Mutating a minibinder against an L,D-transpeptidase

The starting design is a 64-residue, three-helix minibinder against an L,D-transpeptidase sequence from Alphaproteobacteria.

Target: MSTLSYDGTAHQITFKDRGGRTVGTWTAYNNTDRHATLNFVPSGTYSFADTHKGYPHRSDPNGPYGSFGILRFNVPGHTGVGVHSGRAAAVFMPGPPHQTMGCIRTTDEAMGKITAIIGSDPLSTIAVTRNSAMVAQHGVHIEAHHAR

Starting design: SARRRLARRLLRRVNEVMAGFTEAERAYFARKLGDPDDFPGEEDDVPQLAHMLEQIEAYARRNR

Folding the sequences together gives this model.
């Protein structure tokens, strides 16, 4: 089984295959909206609910979820938290730094590579490290200026 | 199917909650969570619709 790890201070997500080999490392953020029910994903290890493929309603690189849907993992007390891409062309905070309602946002490149492999090497866990309210709240006030 | 019916119920509930929002609030949440009109209400929409509903219901409770 494959794994993800997210470093909240380095703002990086790493994908490892079943052999433990690093497939890639990409920019990612757990920058959450002030209205989100989960302010940040606490450091810890979480099991994936979506192990074999992403679950999108619609593929849109500029939309809130990106081209490859969401890979949800189980955070006690919260529904629908996962890893996805999106906001590739967002003017003020393009791509991964753009706020989510709790999820970890990475690039379409990352999600494309991950979803291409997990069909035959299913996701098991995500290890979240060095993540705190301070590092996750990056850019919160910038989003309000663009809401208009 | 049962899962498709769930997706449709979630979508209806999302639209009901959004109907109580101002235009600015609807635009704000559409940017963050997706426009409800972009969800066809299929089985694969269940996770995203459930997440969306959780967020907007929590917001509505705080802001009456």
């Amino acid at each position: 089984m494959s794994t993800l790890s997210y470093d909240g201070t380095a703002h990086q997500i790493t994908f490892k295959d079943r052999g433990g080999r690093t497939v890639g490392t990409w920019t990612a953020y757990n920058n959450t909206d002030r209205h989100a029910t989960l302010n940040f994903v606490p450091s810890g290890t979480y099991s994936f609910a979506d192990t074999h493929k992403g679950y999108p309603h619609r593929s849109d690189p500029n939309g809130p979820y990106g081209s490859f849907g969401i890979l949800r993992f189980n955070v006690p007390g919260h529904t629908g938290v996962g890893v996805h891409s999106g906001r590739a062309a967002a003017v003020f905070m393009p791509g991964p730094p753009h706020q989510t309602m709790g999820c970890i946002r990475t690039t379409d490149e990352a999600m494309g590579k991950i979803t291409a492999i997990i069909g035959s090497d299913p996701l098991s866990t995500i290890a979240v490290t060095r993540n705190s309210a301070m590092v996750a709240q990056h850019g919160v006030h910038i989003e309000a200026h663009h809401a208009r | 199917s049962a899962r498709r019916r769930l997706a449709r119920r979630l979508l209806r509930r999302v639209n009901e909650v959004m109907a109580g929002f101002t235009e600015a609030e609807r635009a704000y949440f559409a940017r963050k969570l997706g426009d409800p009109d972009d969800f066809p209400g299929e089985e694969d929409d269940v996770p995203q619709l459930a997440h969306m509903l959780e967020q907007i219901e929590a917001y509505a409770r705080r802001n009456r």

The binder rests mainly on target loops. Its second helix meets the target's Asp33, Arg87, Gln99 and Met101, and the following loop reaches His57 and Arg58. Its third helix runs from the target's Tyr55, past Thr79 and Gly80, to Thr37 and His35.

Every structure and binding outcome here is computed, and none is measured. Each candidate is built from and compared with the incumbent, the best design so far. Mutations are always in the binder.

1. Q: Gln55, in the third helix, hydrogen-bonds to the side chain and backbone of target Thr37 and touches target Met101. What's the verdict on Q55M?
A: Unfavourable, with weaker predicted binding and no reliable placement on the target. Methionine has similar length but no amide, so the polar link to Thr37 is probably missed.

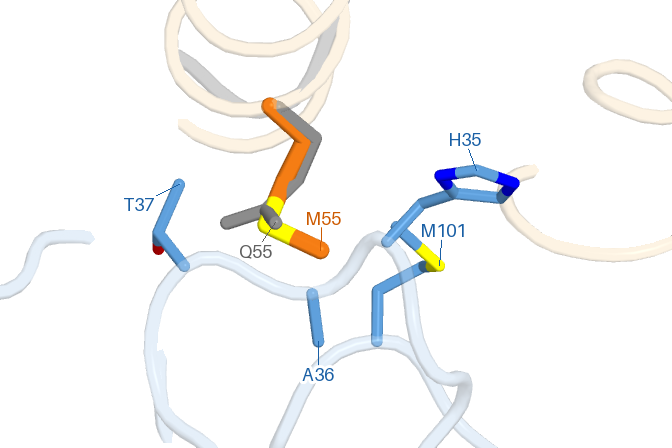
Q55M overlaid on the earlier pose near target Thr37 and Met101, with the old side chain gray, the new one orange and target residues blue. Here and below, any dashes link polar atoms that lie close in one sampled model; only those that persist from model to model count as bonds in the text.

2. Q: Phe29, in the second helix, only grazes target Met101. How would binding shift with F29S?
A: It would likely weaken greatly, and the binding mode becomes uncertain. So faint a contact cannot explain this; the ring may instead support the binder's own fold.

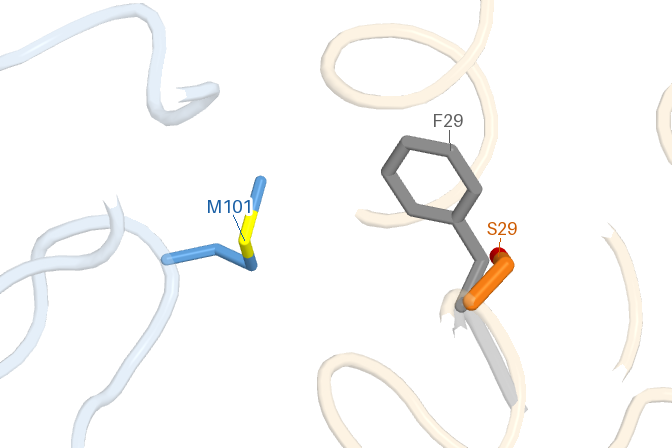
F29S overlaid on the earlier pose beside target Met101.

3. Q: Lys32, in the second helix, forms a salt bridge with target Asp33, hydrogen-bonds to target Gln99 and touches target Met101. Does K32L compromise binding?
A: It doesn't; it is predicted to strengthen it. Leucine lies against the same residues without the polar bonds. Nonpolar contact beside Met101 apparently outweighs a salt bridge, perhaps because partly burying a charge is costly. K32L joins the incumbent.

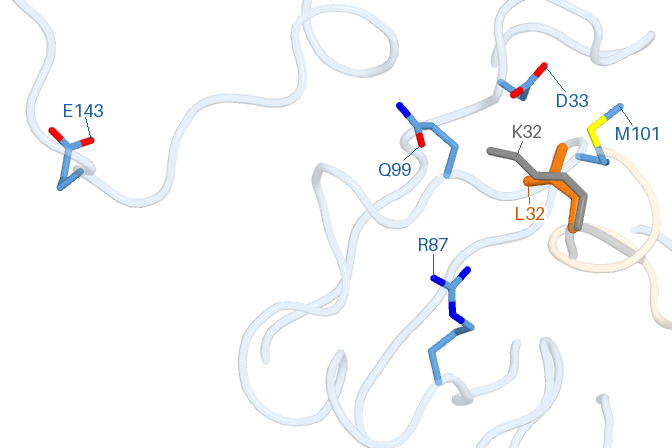
K32L among target Asp33, Gln99 and Met101.

4. Q: Phe29 still just brushes target Met101. Is F29L a better binder, a worse one, or equivalent?
A: A much worse one by prediction, with no dependable docking. Since leucine fares as serine does, hydrophobicity alone seems insufficient, and the ring's size or shape may matter.

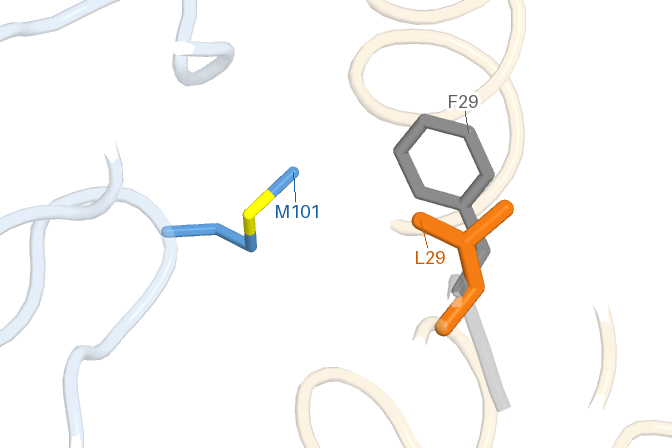
F29L beside target Met101.

5. Q: Gln55 retains its hydrogen bonds to target Thr37 and its contact with target Met101. What's the verdict on Q55W?
A: Very unfavourable in the prediction, which finds no convincing complex. Tryptophan cannot reproduce the amide's bonding and probably crowds the space between Thr37 and Met101.

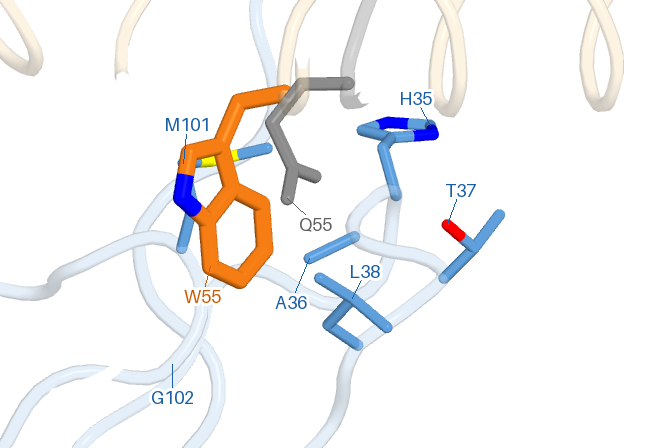
Q55W near target His35, Thr37 and Met101.

6. Q: Leu33 touches target Met101 and hydrogen-bonds through its backbone to target Tyr65. Asp38 grazes target Arg58, Asp44 rests on target Tyr55, and Glu54 hydrogen-bonds to target Thr37, His78 and Thr79. How would binding shift with L33Y/D38Q/D44W/E54Q?
A: It would likely weaken sharply, with no trustworthy placement. Added aromatic bulk or lost negative charge could be responsible, but these mutations cannot be judged separately.

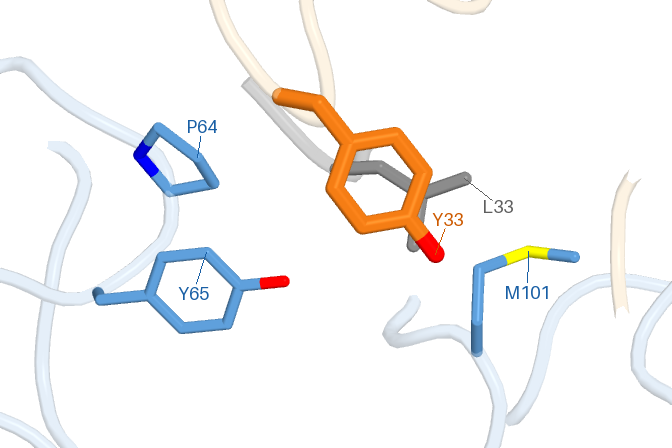
L33Y overlaid on the earlier pose near target Pro64, Tyr65 and Met101.

7. Q: Phe29 and Leu33 border target Met101, and Leu33 also bonds to target Tyr65. Asp45 has no lasting target contact, while Arg62 hydrogen-bonds to the backbone of target His35. Does F29L/L33V/D45E/R62A compromise binding?
A: Yes, predicted binding is badly compromised and the pose is uncertain. F29L alone is already damaging, so this says little about the other mutations.

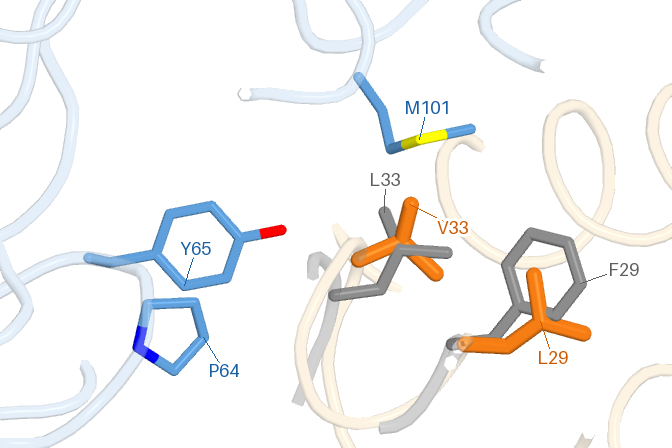
F29L/L33V overlaid on the earlier pose near target Tyr65 and Met101.

8. Q: Leu32 lies against target Asp33, Gln99 and Met101. Is L32I better, worse, or equivalent?
A: Far worse as modelled, without a settled binding mode. Isoleucine is just as hydrophobic but branches next to the backbone, which may spoil the fit or strain the helix.

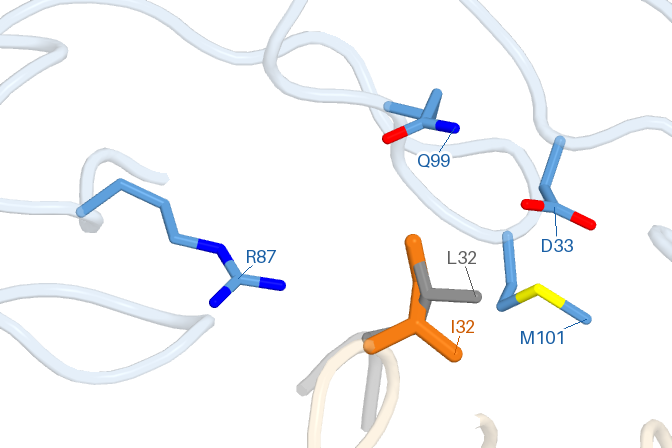
L32I among target Asp33, Gln99 and Met101.

9. Q: Pro40, in the loop before the third helix, makes no persistent target contact. What's the verdict on P40D?
A: Unfavourable, with much weaker computed binding. Aspartate makes no lasting contact either, but the binder shifts and its His51 loses touch with target Met101. The effect looks indirect: another negative charge may disturb an already acidic loop.

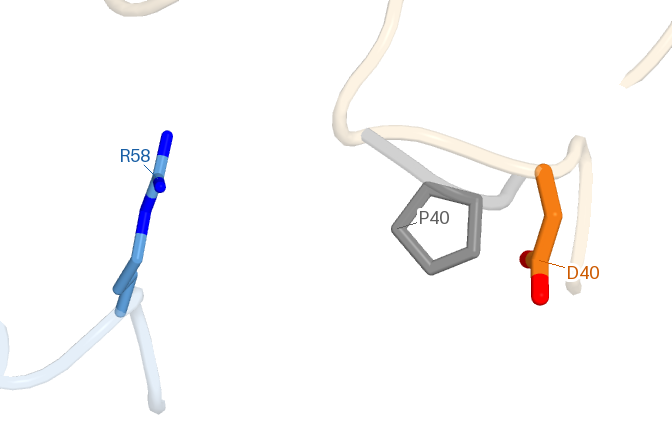
P40D with target Arg58.

10. Q: His51, in the third helix, hydrogen-bonds to the backbone of target Thr79 and lies against target Thr79, Gly80 and Met101. How would binding shift with H51L?
A: It would likely weaken a great deal, and no credible pose emerges. Leucine offers neither the side-chain hydrogen bond nor a flat ring, and this candidate cannot tell which loss matters.

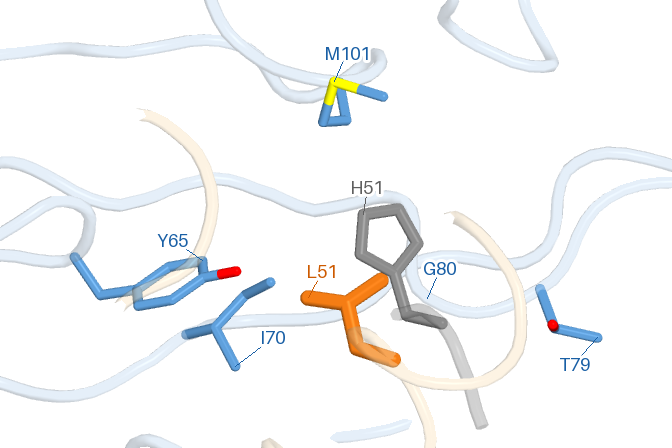
H51L near target Thr79, Gly80 and Met101.

11. Q: Gln55 bonds to and presses against target Thr37, beside target Met101. Does Q55N compromise binding?
A: It doesn't; predicted binding is far stronger. Asparagine keeps the hydrogen bonds to Thr37 and the Met101 contact while no longer pressing on Thr37. The shorter amide probably fits a tight space with less strain, consistent with the methionine and tryptophan results. The incumbent now carries K32L/Q55N.

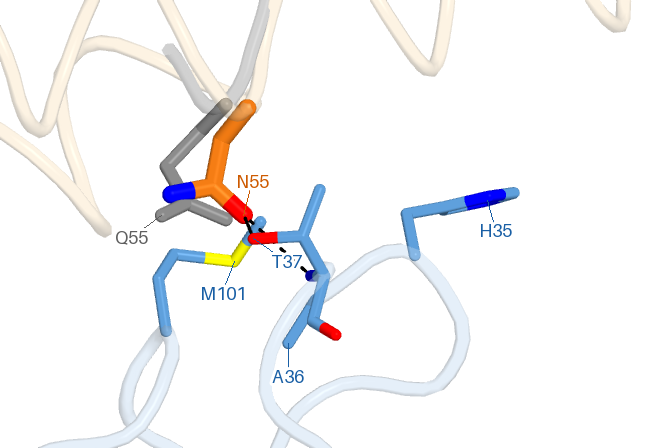
Q55N between target Thr37 and Met101.

12. Q: Asp45, early in the third helix, now hydrogen-bonds to target Tyr55. Is D45Y better, worse, or equivalent?
A: A worse binder, according to the prediction. Tyrosine lies against target Tyr55 and Pro56, bonding to Tyr55 through its own backbone, and binder Phe39 gains contact with target Tyr65. The added contact apparently fails to replace what the small, charged aspartate provides.

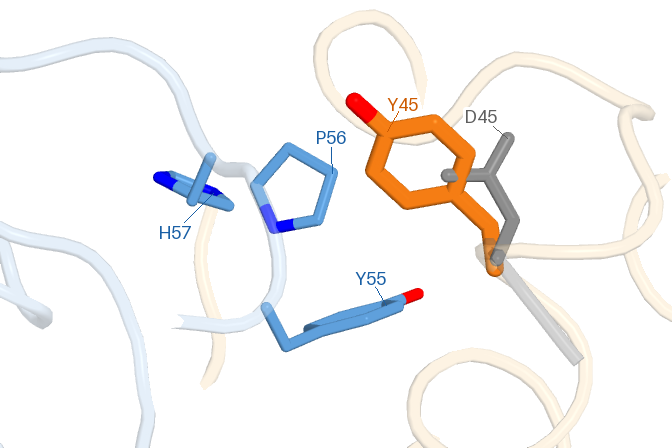
D45Y beside target Tyr55, Pro56 and His57.

13. Q: Arg31, in the second helix, sits close to the like-charged target Arg87. What's the verdict on R31W?
A: Strongly unfavourable for predicted binding. Tryptophan touches target Arg87, Met93 and Gln99 and makes a backbone hydrogen bond to Arg87, while binder Tyr28 loses contact with target His35. Relieving the repulsion evidently isn't enough; the bulky ring may nudge the helix out of its seat.

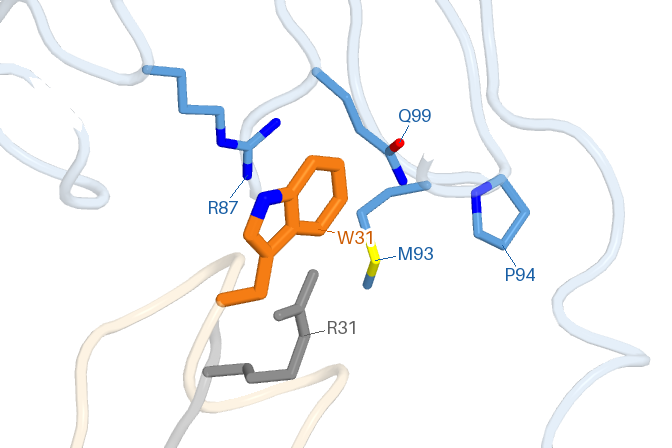
R31W among target Arg87, Met93 and Gln99.

14. Q: Arg31 neighbours target Arg87, and Asp38 skims target His57. Asn55 hydrogen-bonds to target Thr37, as Arg62 does to target His35. How would binding shift with R31Y/D38N/N55H/R62T?
A: It would likely weaken severely, leaving the placement in doubt. Losing the amide at binder position 55 is a plausible cause, though no mutation is isolated here.

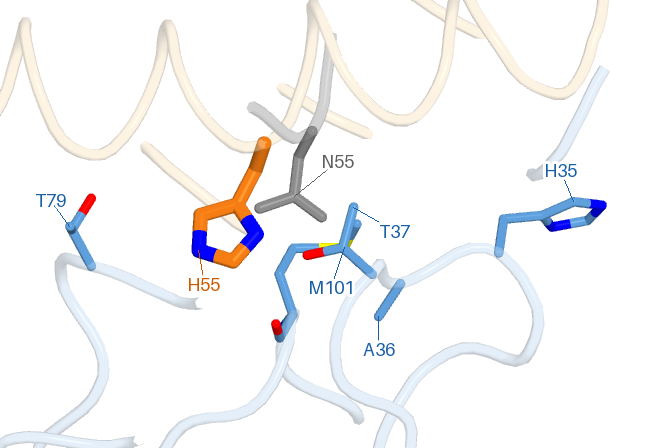
N55H near target Thr37, Thr79 and Met101.

15. Q: Val14 in the first helix, Pro40 in the loop and Leu49 in the third helix have no stable target contacts. His51 hydrogen-bonds to target Thr79 and touches target Gly80 and Met101. Does V14I/P40K/L49A/H51F compromise binding?
A: No, it is expected to strengthen it. Phe51 gives up the hydrogen bonding but keeps the other contacts and reaches target Val81 and Cys103. The other new residues stay clear of the target. Binder Gln48 gains a hydrogen bond to target His57, while binder Tyr28, Phe39 and Pro47 lose their snug contacts with target Asp33, His57 and Arg72, respectively. A ring filling a largely nonpolar site is an attractive explanation, but the credit belongs to the set, and all four mutations enter the incumbent.

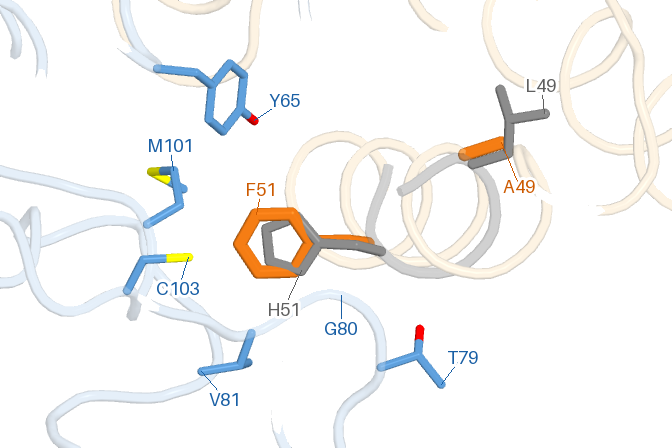
H51F/L49A with target Thr79, Gly80, Val81, Met101 and Cys103.

16. Q: Ala30 grazes target Pro64, Asp45 bonds to target Tyr55, Phe51 fills the site between target Gly80 and Met101, and Tyr59 rests on target His35. Is A30T/D45E/F51I/Y59H better, worse, or equivalent?
A: Much worse in the prediction, with no reliable pose. Losing the ring at binder position 51 echoes H51L, but the other mutations could contribute.

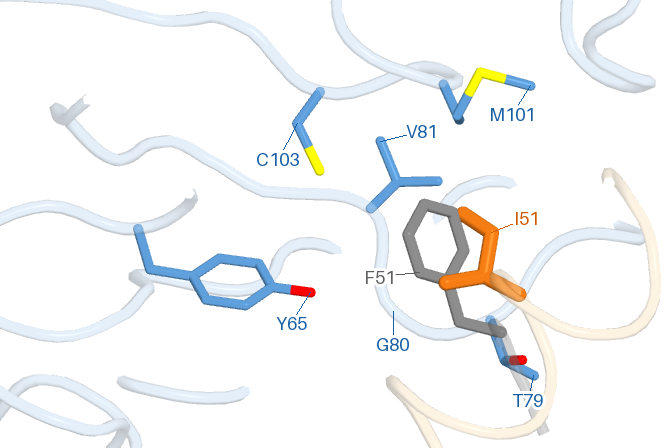
F51I near target Gly80, Val81, Met101 and Cys103.

17. Q: Asp44, at the start of the third helix, rests against target Tyr55. What's the verdict on D44L?
A: Unfavourable, with far weaker modelled binding. Leucine hardly reaches Tyr55. Binder Asp45 trades its side-chain hydrogen bond to Tyr55 for a backbone one, and binder Gln48 loses its bond to target His57 and its contact with target Gly80. New contacts from binder Leu32 to target Thr100 and binder Phe39 to His57 do not compensate. Aspartate often stabilizes the start of a helix and may position these neighbours.

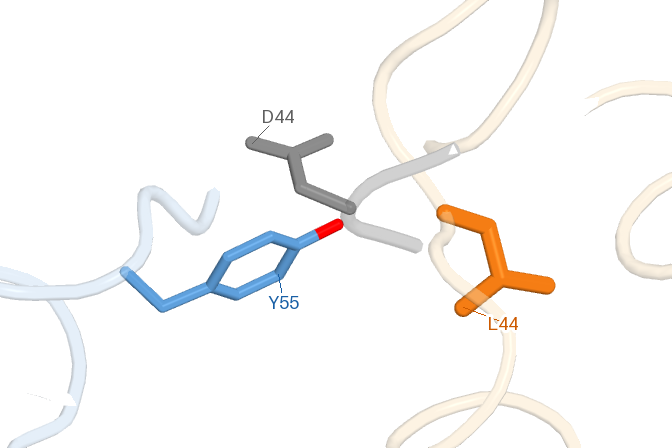
D44L beside target Tyr55, with the old binder overlaid on the new pose.

18. Q: Ala58, in the third helix, lightly touches target Thr37. How would binding shift with A58E?
A: It would probably not shift appreciably. Glutamate makes fuller contact with Thr37, but binder Arg62 loses its hydrogen bond to target His35, and the effects may cancel. The incumbent stays.

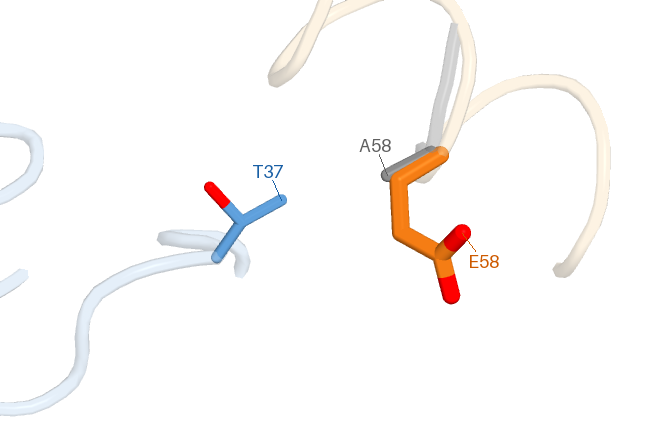
A58E beside target Thr37.

The best design is candidate 15, carrying V14I/K32L/P40K/L49A/H51F/Q55N. It is predicted to bind far better than the start, with a confidently modelled interface.

Final design: SARRRLARRLLRRINEVMAGFTEAERAYFARLLGDPDDFKGEEDDVPQAAFMLENIEAYARRNR

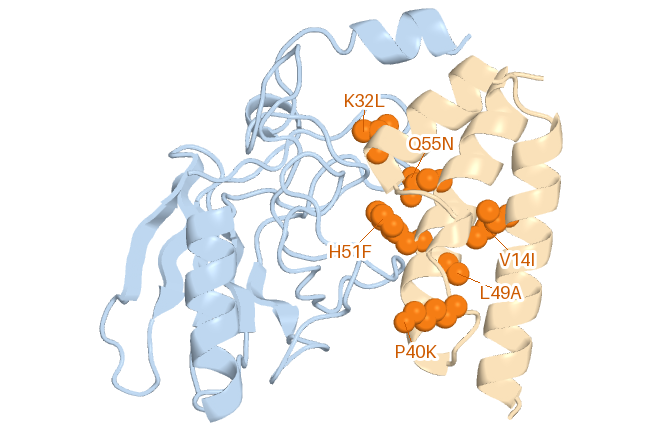
The final complex, with the target pale blue, the binder pale orange and the side chains that differ from the start as orange spheres.

The predictions favor a close fit around target Met101, supplied by binder positions 32, 33, 51 and 55. Position 32 prefers leucine to lysine or isoleucine. Position 55 wants a short amide that hydrogen-bonds to target Thr37. Position 51 appears to want a flat ring against target Gly80, with phenylalanine reaching Val81 and Cys103, although it is tested only alongside other mutations.

Around this centre, the favored design keeps Asp44 and Asp45 beside target Tyr55, and Phe29 despite its faint target contact. Its Tyr28, Leu33, Asp38, Gln48, Glu54, Tyr59 and Arg62 also meet the target, but none is tested alone. Position 58 tolerates alanine or glutamate.

In the binder, the predictions argue against methionine or tryptophan at 55, leucine at 51 or 44, serine or leucine at 29, aspartate at 40, tryptophan at 31 and tyrosine at 45. On this target they favor well-fitted shape and well-placed polar groups over simply adding contact.